User: How does this 81-residue minibinder sit on its target, the ATP-dependent dethiobiotin synthetase BioD from Bacillales?

Target: MSRGKGLFITATDTGVGKTVVTAGLALALQEKGYKVAVMKPVQSGNLREDPAGDGMCLKQWTRSSEPIERIVLYHFTLPVAPGVAAEKEGQVIELEQILRSYQDLAAQYDIVLVEGAGGLLVPLGRNWTVADLAKAMELPLLIVARPNLGTVNHTALTALWAKQKGLHPVGVVINGWSEELLAEDPSVAENPQWMEQLAGIPVLGKMPWLSELTTETIREASQRSIDLQPLVQIWEAI

Starting design: NEEEQNKKMWMALRAAMGQELEYIAELIKKNNDEELEKLKEKLAKLKDMLEEQMKKGEYDMEAFEELWMQFEEIESEVANN

Folding the sequences together gives this model.
Amino acid sequence: MSRGKGLFITATDTGVGKTVVTAGLALALQEKGYKVAVMKPVQSGNLREDPAGDGMCLKQWTRSSEPIERIVLYHFTLPVAPGVAAEKEGQVIELEQILRSYQDLAAQYDIVLVEGAGGLLVPLGRNWTVADLAKAMELPLLIVARPNLGTVNHTALTALWAKQKGLHPVGVVINGWSEELLAEDPSVAENPQWMEQLAGIPVLGKMPWLSELTTETIREASQRSIDLQPLVQIWEAI
Amino acid sequence: NEEEQNKKMWMALRAAMGQELEYIAELIKKNNDEELEKLKEKLAKLKDMLEEQMKKGEYDMEAFEELWMQFEEIESEVANN
């Protein structure tokens, strides 16, 4: 059975804006006529119903008609790695349940965007991580990166390690781009080219810093800033 | 080849740790925070451990993943400060 057209979104580190970029991708693809689903299968630090949580932000910003339970499958209040939270709360995160839920969405939507929890090494259980989930889903991997100091090395590290583990990194989206950062550190202007060179994958766009996060501000920024063509080409080759 | 790719990853992790130390130093200049000082020291020690392994010429990926995991924990604590 076809797994459909999907994308796994990871980040170089915490707080780089994975959720904003995921919503932006969904909105930009919707503007091109695709029926897009979003998932945040595992969430810690917020219950799935919490409007400040990533899942509810995805639902609200992308105007998803799916109930939150289809977006966030596992939730924990403890603000620690989901595998740690699950163990402390006596729960087990089941890979097969996530895969089945993805497949159900993929049967109903043209594209399914799956937001990871933190970075690739984040534990989901005693013996498995976000990287193992991404590998089991067999999706191309998008890396969300910050624009400033350290990002070139983090991006290269993430991409090279992912490739070694059999994951398929296909692009980078930089989030939080601003003229203020360029004025403070002119080398920031060079970072996209160095990322491409060292990571061996293209930078698909530079999302601007947004002072207000709404469906409309995210949609406008993503349409202007992200080149979807490389992703579309990957999906059409399937 | 695989050995050359392992070297590249070790070098990238070393560079990432170095740049994070610079970032923490910039944060300390803006807000002299005792917890940030402790995190900077912890990261410096972690980077020393990485460099000692690299001196041996051994690019063991199990050791690499352990160092990277500890680095990510420090980064998370810095971000939450």

Model: Binder helices 1 and 3 cover a hydrophobic patch around the target's L157 and W161, with polar contacts at its edges. The structures and binding effects described here, however plausible, are computed rather than measured.

User: Each step edits the best design so far, the parent sequence. Is E65W with M69I affinity-enhancing, affinity-reducing or neutral?

Model: Strongly affinity-reducing, by prediction. Binder E65 hydrogen-bonds to target W161 and forms a salt bridge with target K165, while binder M69 only grazes target L121. The variant has no reliable placement. Losing the charge pair may hurt, but the swaps are not separated.

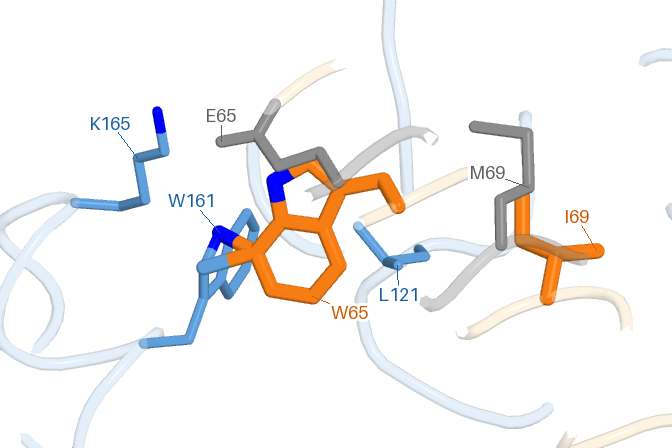
E65W and M69I, with old side chains gray, new ones orange, and target L121, W161 and K165 blue. The close-ups each come from a single predicted structure, whose polar contacts are dashed; the text goes by what most predictions agree on, which may be fewer bonds.

User: Should A12G keep, gain or lose binding?

Model: It is expected to lose binding. A12 rests against target L157, and no dependable fit emerges with glycine, which removes that methyl contact and may loosen the helix.

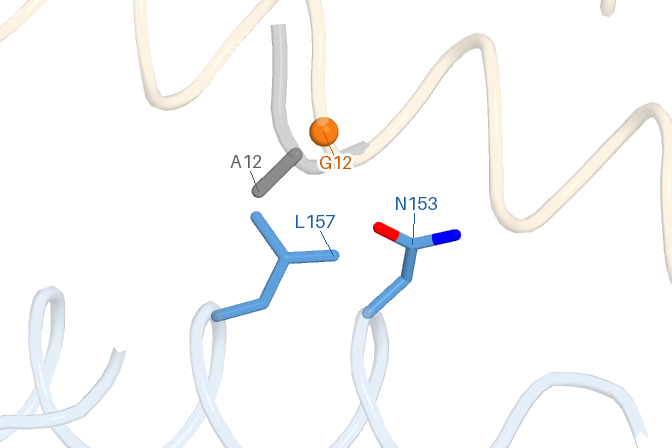
A12G beside target N153 and L157.

User: Would the binder hold more firmly with A16S?

Model: No, less firmly, as modelled. A16 lies against target H154. The variant's position is uncertain, but a hydroxyl may be costly to bury there.

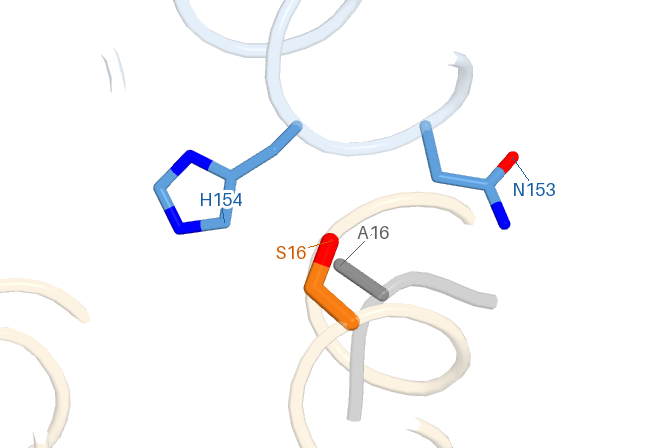
A16S beside target N153 and H154.

User: Do N6K and M9Q together improve recognition?

Model: No, predicted recognition worsens. In helix 1, N6 hydrogen-bonds to target Q164, and M9 touches target L160, W161 and Q164. The variant finds no clear seat. Glutamine probably suits that greasy surface poorly, though either swap could be responsible.

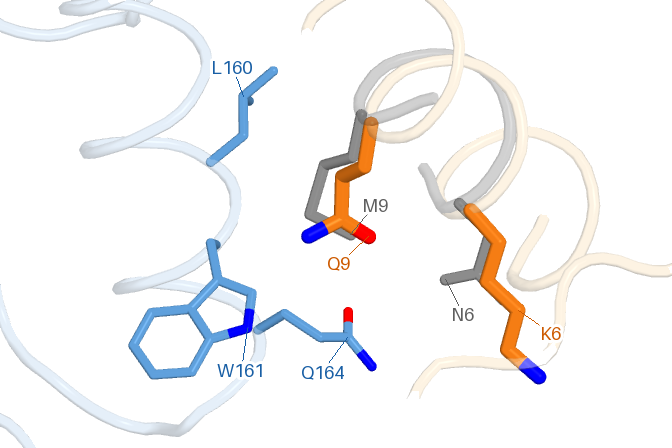
N6K and M9Q near target L160, W161 and Q164.

User: Would Q19R with E65L improve on the parent sequence?

Model: No, a large predicted setback. Binder Q19 meets the target's L149 and G150 and hydrogen-bonds to its N153. Arginine may crowd that spot, and leucine cannot keep E65's salt bridge, but no trustworthy structure shows which matters.

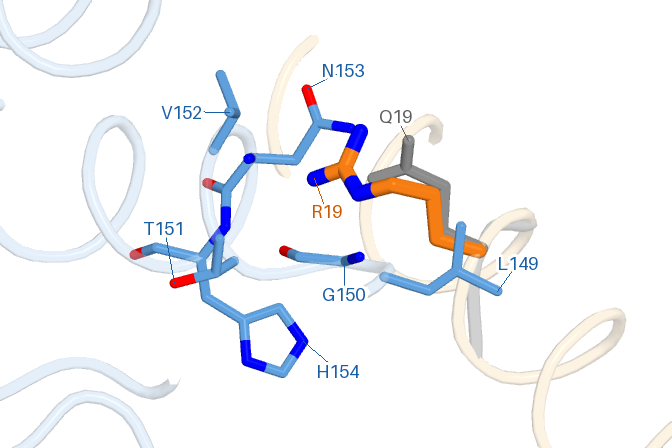
Q19R overlaid on the parent's pose, near target L149, G150 and N153.

User: Does M9W reduce binding?

Model: Yes, computed binding falls, and the binder's placement becomes unclear. Flexible methionine may fit between target L160 and W161 in a way that a rigid, bulky ring cannot.

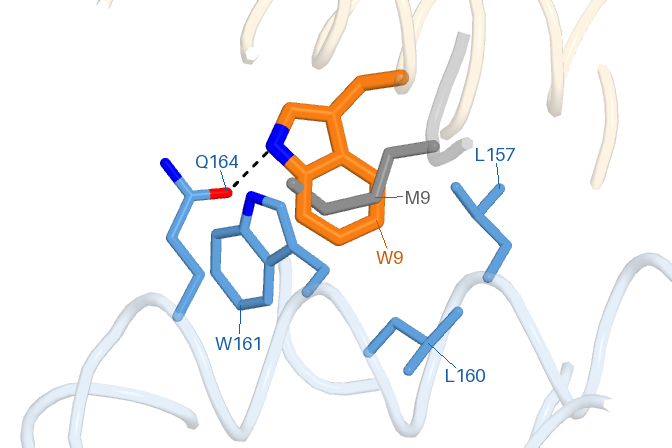
M9W near target L157, L160, W161 and Q164.

User: How would you classify F71Y's effect on affinity?

Model: Affinity-enhancing, by prediction, so it enters the parent sequence. Either ring, on helix 3, leans on target H154. Nearby, binder E72 gains a hydrogen bond to that histidine, and binder E75 gains contact with target D13 and a salt bridge to target R146. The benefit may therefore be indirect.

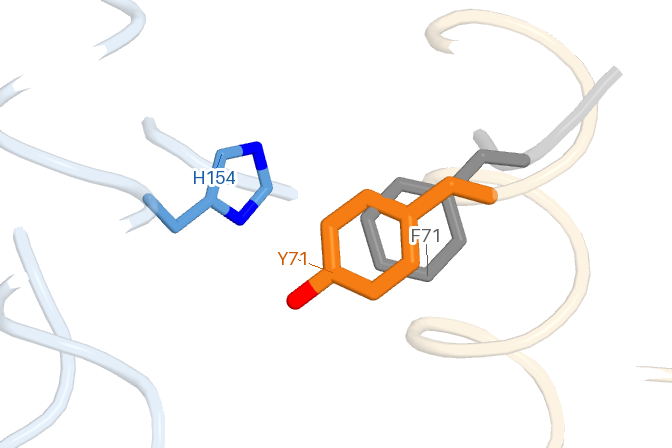
F71Y beside target H154.

User: Is Q19R alone expected to keep, gain or lose binding?

Model: It is expected to lose a great deal. Q19 touches target G150 and hydrogen-bonds to target N153, whereas the variant has no convincing fit. Arginine's length or charge seems unwelcome here even with E65 intact.

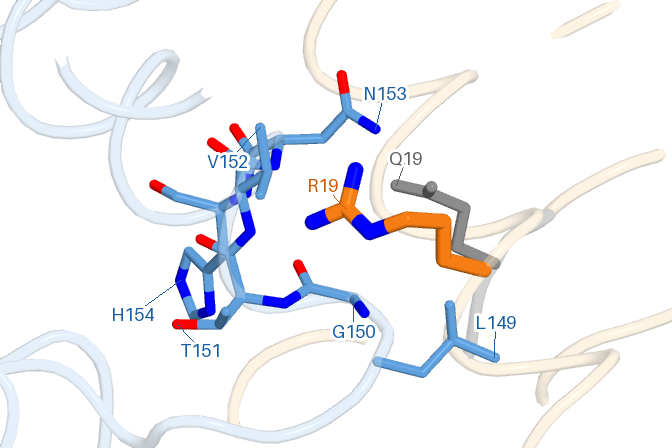
Q19R overlaid on the parent's pose, near target G150 and N153.

User: With W68V, would the grip be firmer?

Model: No, far weaker in the prediction. On helix 3, W68 spans target L121, L157, T158 and W161 and hydrogen-bonds to target H154. Valine reaches only L121. New hydrogen bonds from helix 1 to target N153 apparently cannot compensate.

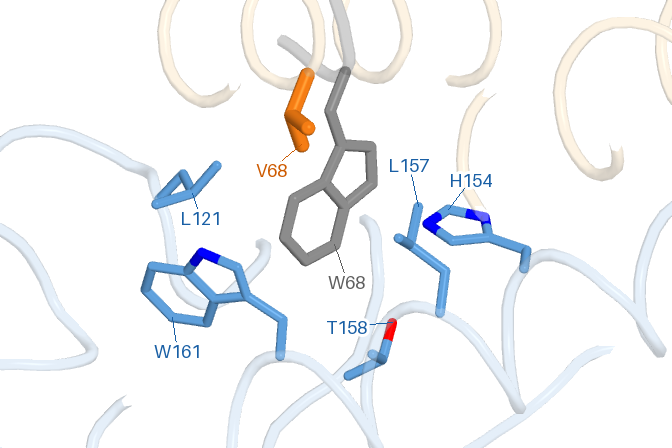
W68V among target L121, H154, L157, T158 and W161.

User: Does F64Y with W68L confer better recognition?

Model: No, modelled recognition worsens sharply. Both original rings press against target L157 and W161, and the variant cannot be placed reliably. Losing the large ring at 68 is a plausible cause, though F64Y may contribute.

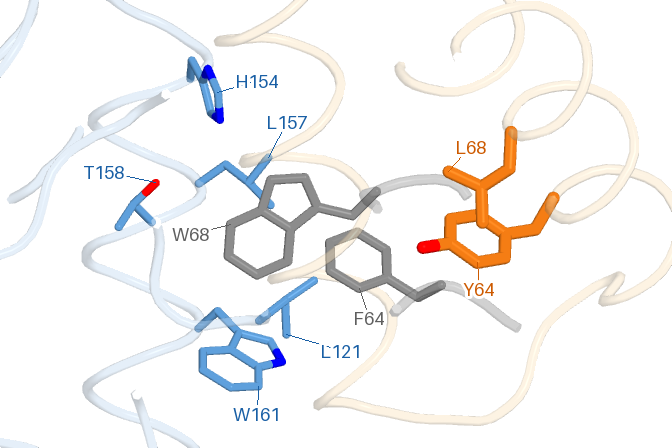
F64Y and W68L overlaid on the parent's pose, near target L121, L157 and W161.

User: Would adopting S76Y improve our hit?

Model: Yes, a large predicted improvement, and it is carried forward. S76, late in helix 3, only brushes target T14. Tyrosine reaches target V80, A81, P82, A117, G118 and V122 and hydrogen-bonds to target S44, apparently filling a mostly nonpolar pocket that offers its hydroxyl a partner. The binder also shifts: its E72 gains contact with target G119 and L121, while its A15 and Q19 lose contacts with target N153.

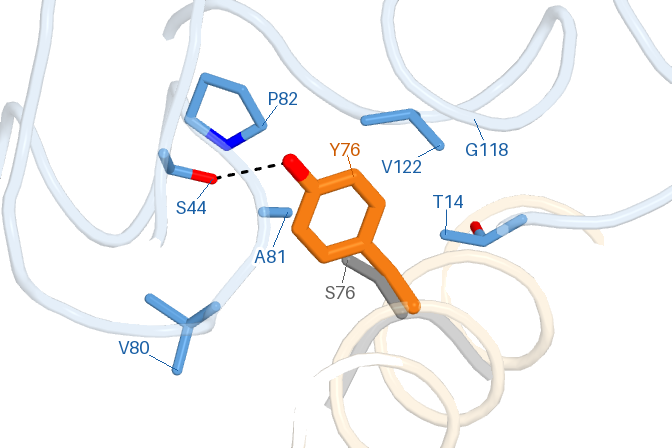
S76Y, with the old binder overlaid on the new pose, near target S44, V80, P82 and V122.

User: Does A16S with Y76L reduce binding?

Model: Yes, predicted binding drops steeply, with no credible arrangement for the variant. Leucine lacks both the ring and the hydroxyl that Y76 uses in the pocket. Binder A16 now only skims target H154, but A16S is unfavorable in an earlier step, so both swaps may contribute.

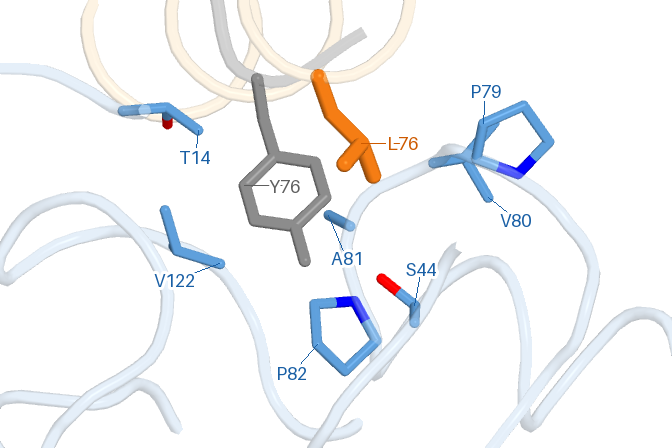
Y76L overlaid on the parent's pose, near target S44, V80, P82 and V122.

User: Does A16V enhance affinity, reduce it or leave it alone?

Model: It greatly reduces predicted affinity and leaves the placement unresolved. Alanine's faint contact with target H154 does not explain this. Branched valine may crowd the site or weaken helix 1.

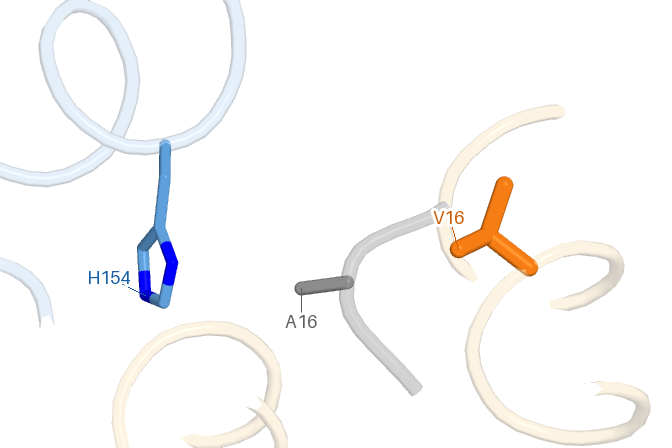
A16V overlaid on the parent's pose, beside target H154.

User: On the current parent sequence, should W68V keep, gain or lose binding?

Model: A heavy loss is again expected. W68 covers target L121, L157 and W161, and valine retains only L121. Binder E72 gains hydrogen bonds to the target backbone at L121 and V122, which seem a poor substitute for that packing.

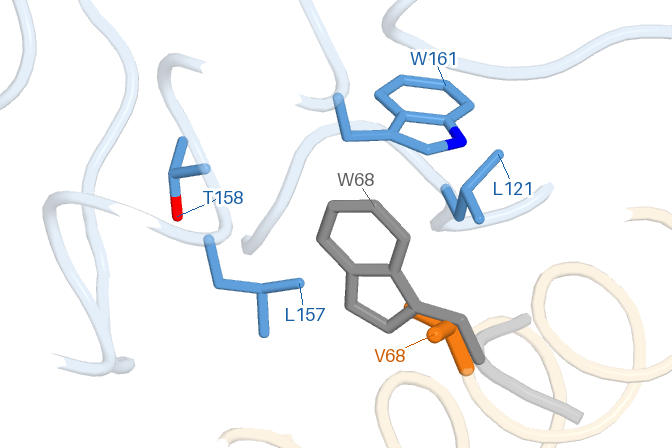
W68V among target L121, L157, T158 and W161.

User: Would A12L with W68Y hold the target more firmly?

Model: Yes, more firmly, as computed, and both swaps are kept. Binder L12 retains alanine's contacts with the target's N153 and L157, adds its A156, and makes a backbone hydrogen bond to N153. Binder Y68 covers target L121, L157 and W161 as tryptophan does, suggesting that a smaller aromatic ring suffices. Neither swap can be credited alone.

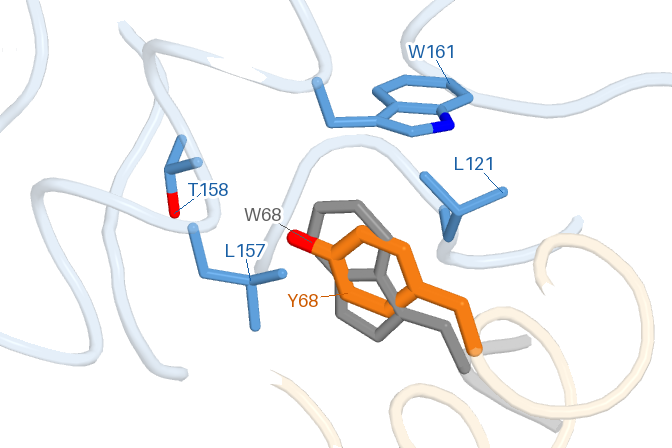
W68Y among target L121, L157, T158 and W161.

User: Which design comes out best overall?

Model: The one carrying A12L, W68Y, F71Y and S76Y, which has a confidently modelled interface and is predicted to bind far better than the start.

Final design: NEEEQNKKMWMLLRAAMGQELEYIAELIKKNNDEELEKLKEKLAKLKDMLEEQMKKGEYDMEAFEELYMQYEEIEYEVANN

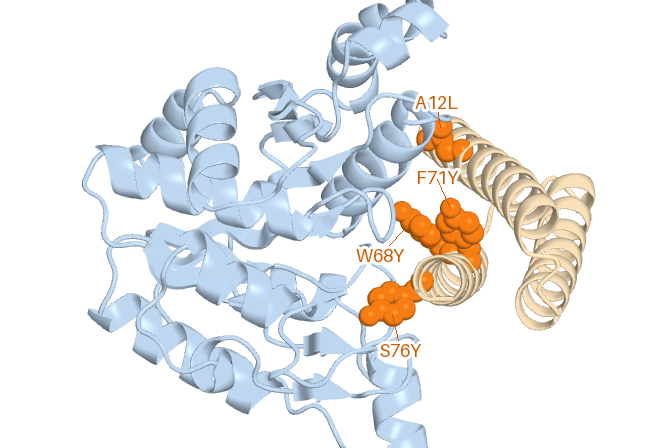
The final complex, with the target pale blue, the binder pale orange, and side chains that differ from the start as orange spheres.

User: What does this target want from a binder?

Model: The predictions favor two aromatic anchors on helix 3: tyrosine at 76, filling the pocket by target S44, and tyrosine or tryptophan at 68, spanning target L121, L157 and W161. Binder M9, L12 and F64 extend the hydrophobic cover, and E65 pairs with target K165. Binder E72 and E75 hydrogen-bond to target loops at L121 and T14, respectively. Tyrosine is also favored at 71, although it is not a main contact in the final complex.

They disfavor aliphatic replacements for the anchors, glycine at 12, serine or valine at 16, tryptophan at 9 and arginine at 19. The evidence against leucine at either anchor, glutamine at 9 and hydrophobic residues at 65 is less direct, since it comes only from paired swaps.